# Side-chain replacements in a minibinder against a GrpB family protein

Target, a GrpB family protein: MPRMLVAYDSAWPERFAELADGIRAVADPEWVIEHIGSTAVPGLRAKPIIDLAVRVSDHGEFETHRPALERAGWAVGSGVRTHPVMVRESDGIRTAIAHFFEAEHWDAVNQRLLRDWLRTHPEDAARYAHAKCDAVAAAARGTASYNDAKTPIVQELVDQARAARGLSSVPVSDKRE

Starting binder: SMEEEIIELKIDLVFLINENDYISEEDEKIAEKLLKELREMEKKGEDREKLEELIKIAEKLFRRN

Predicted starting complex, target first:
Amino acid sequence: MPRMLVAYDSAWPERFAELADGIRAVADPEWVIEHIGSTAVPGLRAKPIIDLAVRVSDHGEFETHRPALERAGWAVGSGVRTHPVMVRESDGIRTAIAHFFEAEHWDAVNQRLLRDWLRTHPEDAARYAHAKCDAVAAAARGTASYNDAKTPIVQELVDQARAARGLSSVPVSDKRE
Amino acid sequence: SMEEEIIELKIDLVFLINENDYISEEDEKIAEKLLKELREMEKKGEDREKLEELIKIAEKLFRRN
Repeated sequence: MPRMLVAYDSAWPERFAELADGIRAVADPEWVIEHIGSTAVPGLRAKPIIDLAVRVSDHGEFETHRPALERAGWAVGSGVRTHPVMVRESDGIRTAIAHFFEAEHWDAVNQRLLRDWLRTHPEDAARYAHAKCDAVAAAARGTASYNDAKTPIVQELVDQARAARGLSSVPVSDKRE
Repeated sequence: SMEEEIIELKIDLVFLINENDYISEEDEKIAEKLLKELREMEKKGEDREKLEELIKIAEKLFRRN
């Protein structure tokens, strides 16, 4: 079990709401913002970092508001990404990540679909957690690639979540997609 | 024991690399280098002083990721 994972904290939804209100206050009061990631699934162990999904009309809307978000303490995340992210820190410790998804794709964002599936299928949330721990252990011992060991369960669960919404399967095989 | 500390650190680094969609290329390279050094330490013999050095570097990565 990775030491960075902690037991679910019932204060995380309130922390999410505070962060979402803060984003709306400096950017757009009408933005749709949702709690995603493992901290959005009651009972699931997670890093204590709040992931937020923010719906924007397009990349231009993100860029329009980026300076105000930067002044409010958010910093653009780096690396190869399929969507913009901004991160927030407190005393050098990462506390939140805001993910900006374009409205055209919003209904099919895998992070939102997986969050909903795990919230309503606790047996699958447990399977997901066990598979992640097994994959980490195998990779730490050098007996298997983490991604090879984990991708099958993630693909299965996302496929089920997408099928429940009438959506076709998409590959989940890399860090960004 | 030192052996257990090494295994725990490797687990945390693997998790950081693979469950962090927003890790920078620079931090990912640092984490991978730490994993390599930990695996070499397992082969060549344990060194408490070196392990503590690696732990300090890893803790900085964990805080910012």

All structures and changes in binding described here were predicted by computation, not measured.

## Trial 1: I11K, Y22A and R64K

The starting binder was the first parent, the design against which a trial was compared. Its I11 packed on target P2 and V136, Y22 lay against target V85 and I97, and R64 hydrogen-bonded through its backbone to target R94.

Together the replacements gave a predicted gain and became the parent. K11 lay along target V136, A137 and A140, where lysine's hydrocarbon stem could plausibly serve as a nonpolar surface. A22 kept the I97 contact, and A22, K64 and binder N65 hydrogen-bonded to target R94, while binder R63 lost its bond there. No single replacement could be credited.

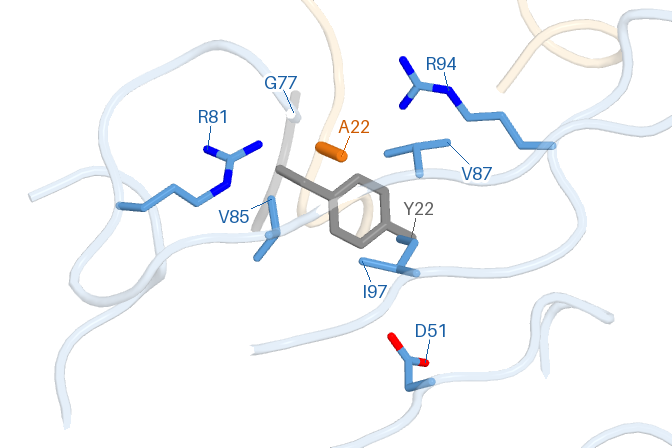
Y22A is shown near target V85, R94 and I97, with the old side chain gray, the new one orange and target residues blue. Throughout, dashed lines are the polar contacts of just the one model drawn; a bond that most other predictions lack is treated as absent in the text.

## Trial 2: N18K

Binder N18, in the first helix, rested on target Y146. Lysine there brought a predicted loss, and the parent stayed. K18 still packed on Y146, so the contacts did not explain the result.

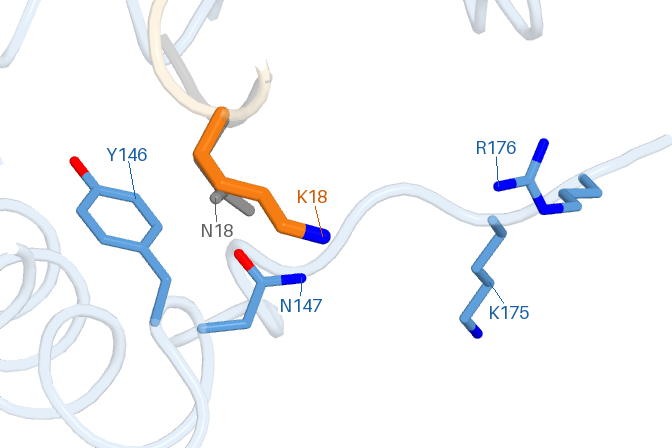
N18K is shown with target Y146, N147, K175 and R176.

## Trial 3: V14D and R39N

Binder V14 packed among target V136, A139, A140 and Y146, while R39, in the second helix, only grazed A139.

The predicted loss was large, and the variant could not be placed reliably on the target. Burying a carboxylate in valine's largely nonpolar site was the likelier cause, though R39N was not tested separately.

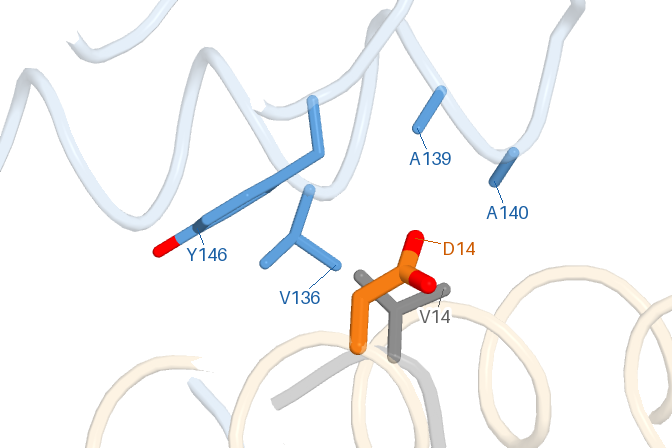
V14D is shown with target V136, A139, A140 and Y146.

## Trial 4: D12E

Binder D12 packed on target R3, formed a salt bridge with it and hydrogen-bonded to its backbone.

Lengthening the acid produced a predicted loss. E12 retained these interactions and also touched target P2, leaving no obvious cause. The shorter aspartate may have held the same arrangement with less strain.

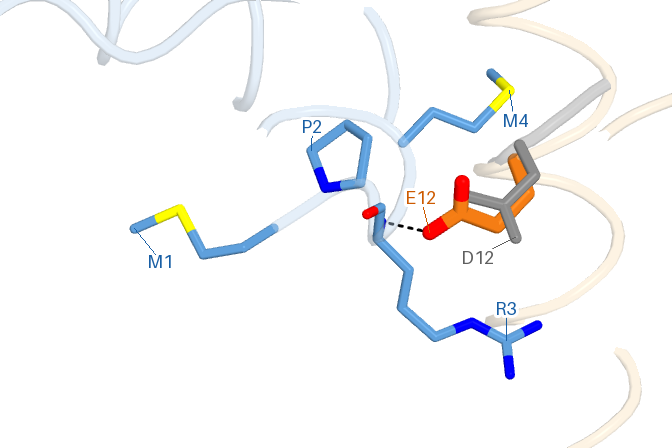
D12E is shown beside target M1, P2, R3 and M4.

## Trial 5: E28L and E32K

In the binder's second helix, E28 formed a salt bridge with target R176, and E32 had no lasting target contact.

Predicted binding was essentially unchanged, and the parent was retained. Neither L28 nor K32 engaged the target steadily, which suggested that the R176 bridge was dispensable.

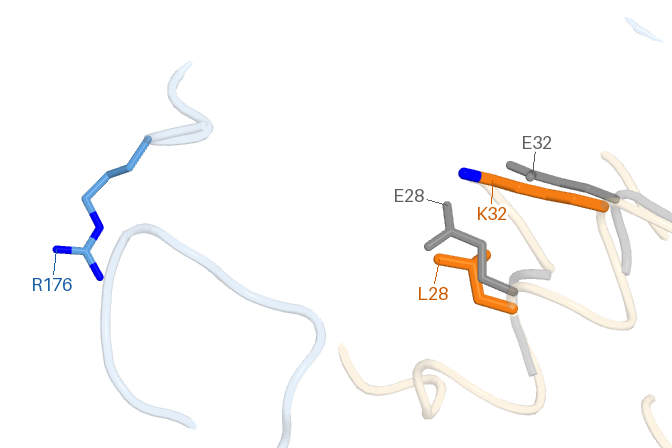
E28L and E32K are shown with target R176.

## Trial 6: F15Y, N18Y and R63Q

Binder F15 sat among target P2, M4, L5, K47 and V136. N18 touched target Y146, and R63 brushed target I93 and R94.

There was no clear predicted gain or loss, so nothing was carried forward. Y15 kept phenylalanine's partners, Y18 added target N147, and Q63 skimmed target G92 and I93. Binder K64 and N65 lost their hydrogen bonds to target R94. The site at 15 apparently accepted another six-membered aromatic ring, although opposing effects could have cancelled.

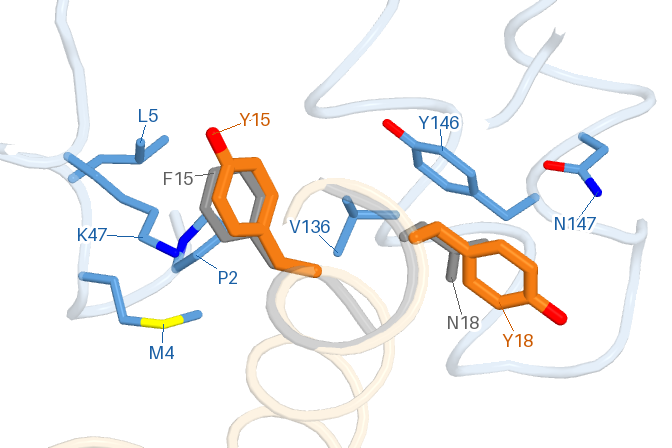
F15Y and N18Y are shown with target P2, M4, L5, K47, V136, Y146 and N147.

## Trial 7: F15A, E59R and F62R

Binder F15 filled the site around target M4, L5 and V136. In the third helix, E59 paired with target R3, and F62 packed on R3 and M4.

A large predicted loss followed, with no dependable bound structure. Removing both rings probably cost nonpolar packing, and the new arginines may have repelled target R3. These effects could not be separated.

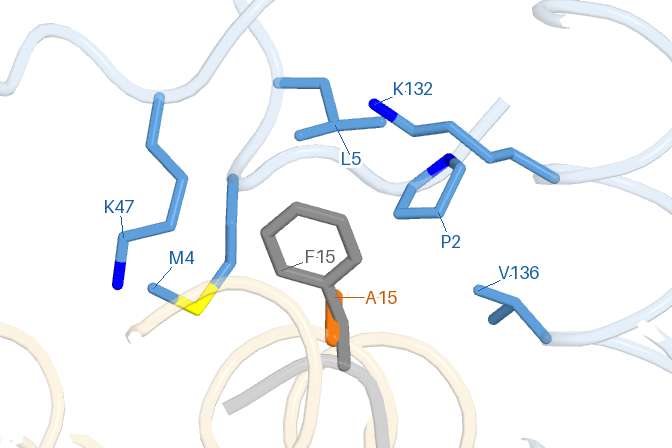
F15A is shown with target P2, M4, L5, K47 and V136.

## Trial 8: D12W and E28D

Both original binder residues formed salt bridges, D12 with target R3 and E28 with target R176.

The pair came out as a predicted loss. W12 packed on target P2 and M4 in place of R3, and D28 made no steady contact. Binder F15 also lost target P2, and K64 its backbone bond to target R94. Since the R176 bridge had seemed dispensable in trial 5, losing aspartate's hold on R3 was the more plausible cause.

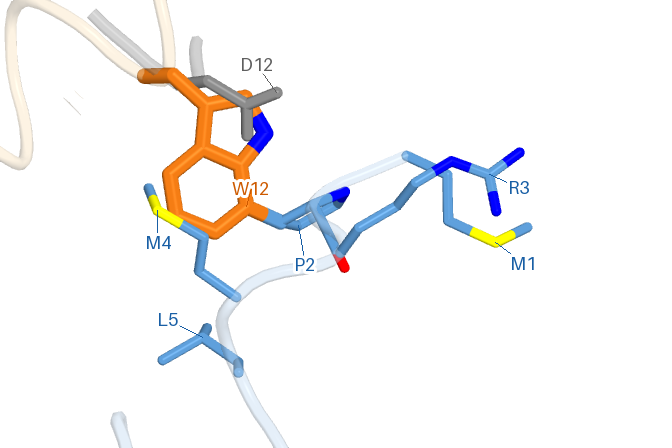
D12W is shown beside target M1 through L5.

## Trial 9: V14A, I23A and E28V

Binder V14 contacted target V136, A139, A140 and Y146. The loop residue I23 lightly touched target S78 and R94, and E28 paired with target R176.

This combination suffered a large predicted loss, and its placement was uncertain. Alanine at 14 may have left the nonpolar site underfilled, while the other replacements affected more peripheral contacts.

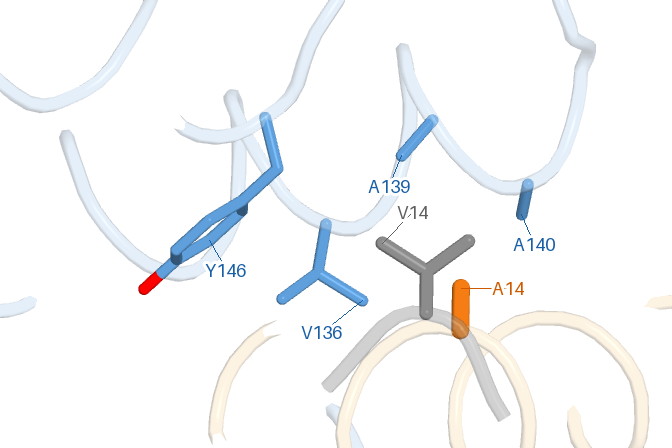
V14A is shown among target V136, A139, A140 and Y146.

## Trial 10: V14A and E28R

These replacements altered binder V14, packed between target V136 and Y146, and E28, the partner of target R176.

The predicted loss was again large, with no reliable complex. R28 might have repelled R176, but every variant that replaced V14 had fared this way whatever accompanied it, pointing to valine's packing as the common cause.

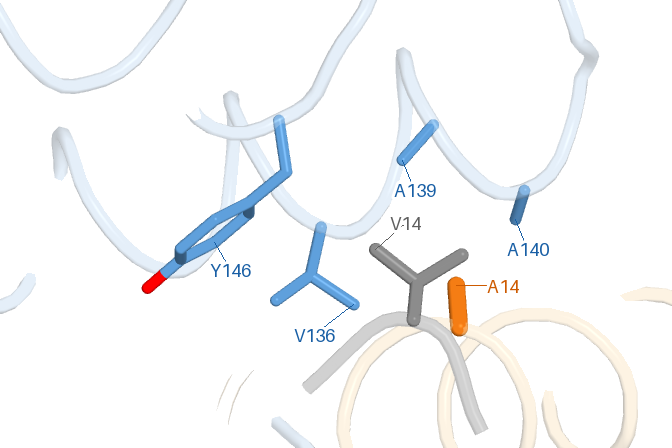
V14A is shown with target V136, A139, A140 and Y146.

## Trial 11: A22Y

In the binder's loop, A22 touched target I97 and hydrogen-bonded through its backbone to target R94.

Restoring tyrosine left predicted binding about level, and alanine stayed. Y22 kept the backbone bond, packed on target G77, S78, V87 and R94, and hydrogen-bonded to the S78 backbone. Binder N20 gained a bond to target K47. The extra contacts brought no evident benefit, suggesting that the first trial's gain owed more to I11K or R64K.

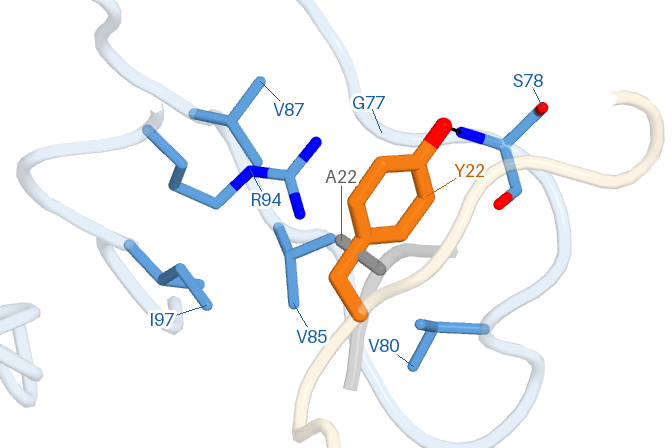
A22Y is shown with target G77, S78, V87, R94 and I97.

## Trial 12: I7L and N20S

Binder I7, in the first helix, had no steady target contact, and the loop residue N20 hydrogen-bonded to target R94.

The result was a large predicted gain, and both replacements entered the parent. L7 packed on target R141, and S20 hydrogen-bonded to target K47. Binder E19 gained a backbone bond to K47, while D21 gained one to R94 and packed on target I97. Leucine may have extended the helix's contact surface and serine let the loop settle, but their shares were unresolved.

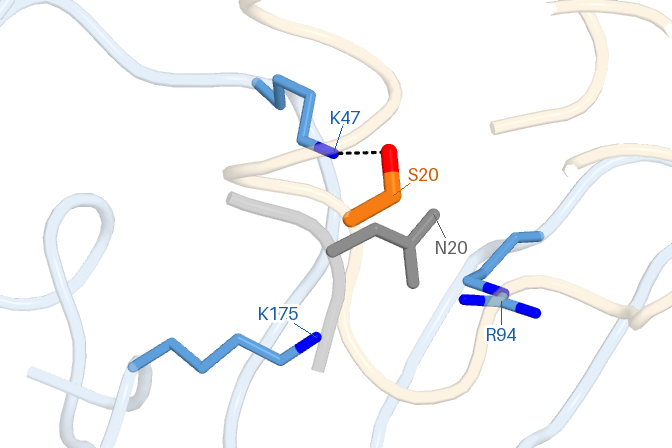
N20S is shown with target K47, R94 and K175.

## Trial 13: D21P

Binder D21 packed on target I97, bonded through its backbone to target R94 and formed a salt bridge with target R176. It also lay near the like charge of target D51.

Proline yielded a predicted gain and joined the parent. P21 kept the R94 bond and I97 packing, although the salt bridge disappeared and binder A22 lost contact with target G77. Relief of the repulsion from D51, and perhaps a stiffer loop, probably outweighed those costs.

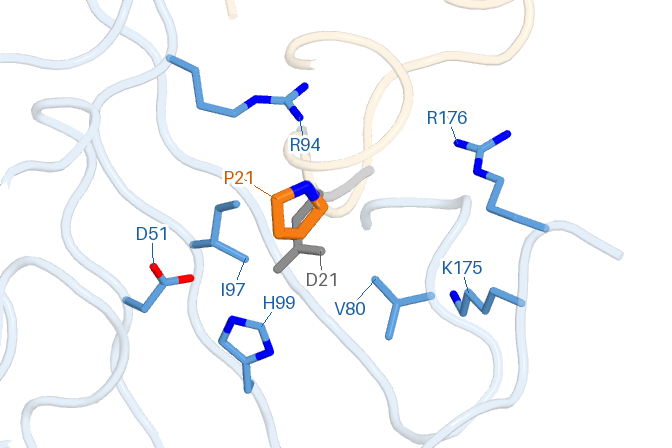
D21P is shown with target D51, R94, I97 and R176.

## Trial 14: D12K, F15H and I17L

Binder D12 held target R3, F15 packed on target P2, M4, L5, K47 and V136, and I17 just reached target R176.

A large predicted loss left the binder without a trustworthy placement. Lysine put a positive charge at the position facing R3, and histidine offered a smaller, more polar ring to a mostly nonpolar site. Either could have been responsible.

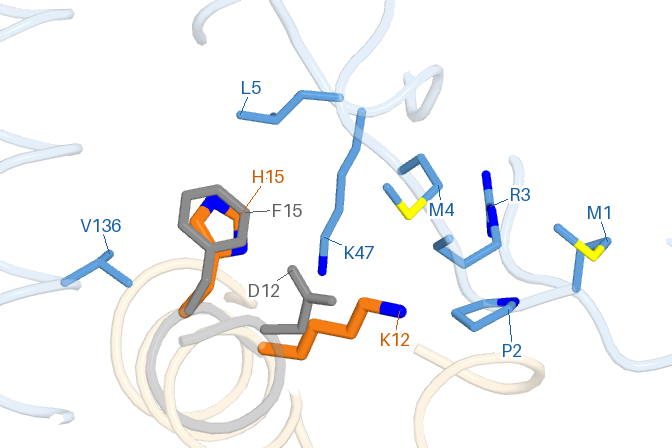
F15H and D12K are shown with target M1 through L5, K47 and V136.

## Trial 15: L9M, E19R and F62Y

Binder E19 formed salt bridges with target K132 and K150, hydrogen-bonded to target Y146 and, through its backbone, to target K47. L9 grazed target R3, and F62 packed on R3 and M4.

The set incurred a large predicted loss. R19 only skimmed target K47 and I49, M9 still grazed R3, and Y62 kept only M4. Binder E8 gained packing on R3, but S20, E28 and E59 lost their polar links to the target. Reversing the charge beside the target lysines was the likeliest cause, though it was not isolated.

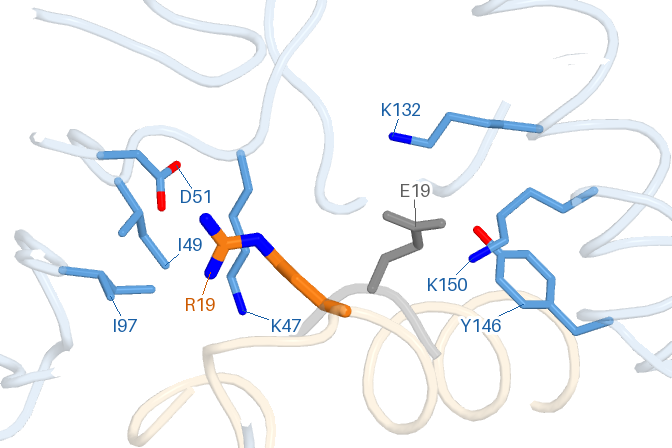
E19R is shown with target K47, I49, K132, Y146 and K150.

## Trial 16: N18D, P21F and I23D

Binder N18 rested on target Y146, P21 engaged target R94 and I97, and I23 brushed target S78 and R94.

The variant showed a large predicted loss and no credible bound arrangement. Phenylalanine may have crowded or loosened the loop, and the new acids may have been costly to shield from water, but no contacts were available to decide.

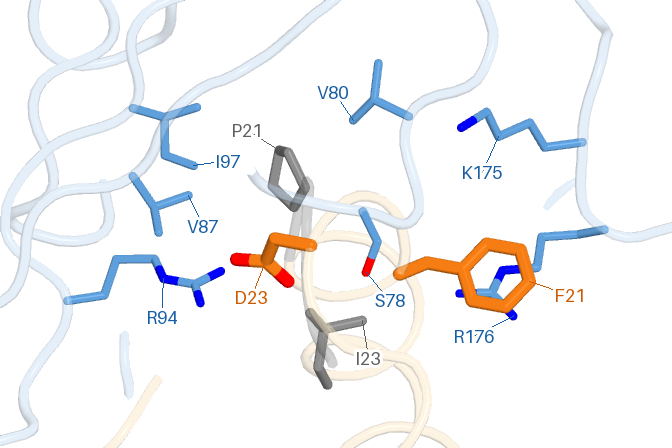
I23D and P21F are shown near target S78, R94 and I97, with the variant laid onto the parent's pose.

## Trial 17: I17W and N65Y

Binder I17 made marginal contact with target R176, and the terminal N65 hydrogen-bonded through its backbone to target K47.

Predicted binding hardly moved, and the parent stood. W17 made a backbone bond to R176, and Y65 kept the K47 bond while packing on target R94. Contact with target A140 was gained by binder L7 and lost by V14. The larger rings seemed tolerated at these edges without adding much.

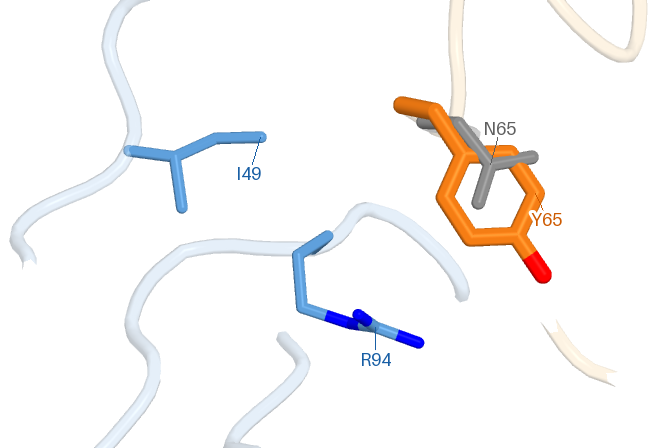
N65Y is shown with target I49 and R94.

## Trial 18: K10R and K64D

Binder K10 packed on target A140 and hydrogen-bonded to its backbone, while K64 shared a backbone-to-backbone bond with target R94.

These replacements led to a predicted loss. R10 kept lysine's contacts, and the D64 backbone still bonded to R94. Binder R63 gained a backbone bond to R94 and E28 a salt bridge to target K175, but E19 and A22 lost backbone bonds and E59 its bridge to target R3. The scattered changes suggested a shifted fit without identifying which replacement caused it.

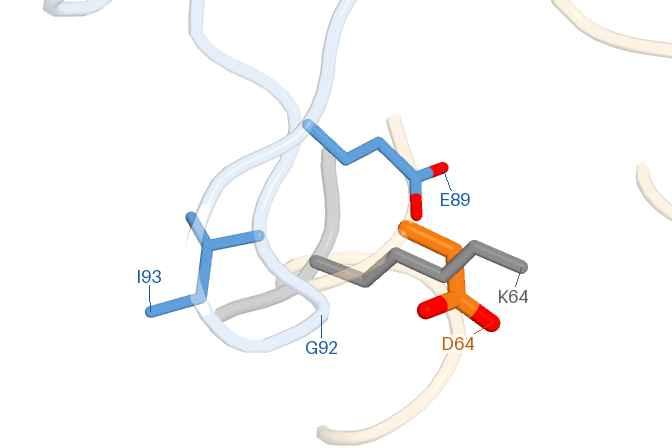
K64D is shown with target E89, G92 and I93.

## The best design

The design from trial 13 was best overall, with a confidently modelled interface and a large predicted gain over the start. It carried I7L, I11K, N20S, D21P, Y22A and R64K.

Final binder: SMEEEILELKKDLVFLINESPAISEEDEKIAEKLLKELREMEKKGEDREKLEELIKIAEKLFRKN

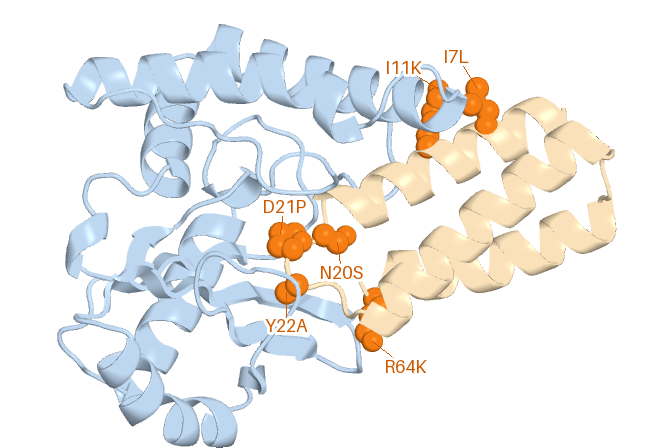
The final complex is shown with the target pale blue, the binder pale orange and the side chains that differ from the start as orange spheres.

## What the target wants

The predictions favored a first helix with nonpolar anchors: valine at binder 14 against target V136, A139, A140 and Y146, and phenylalanine, or possibly tyrosine, at 15 against target P2, M4 and L5. They favored acids on either side, specifically aspartate at 12 for target R3 and glutamate at 19 for target K132 and K150. Variants that shrank the anchors, made them polar or reversed those charges all had large predicted losses, though always alongside other replacements.

In the binder's loop, the predictions favored proline over aspartate at 21, near target D51 and I97, with backbone bonds to target R94. Serine at 20 and leucine at 7 were favored as a pair, and lysines at 11 and 64 came from another favorable combination. Lysine at 18 was disfavored, while larger rings at 17, 22 and 65 and the salt bridge from 28 made little apparent difference.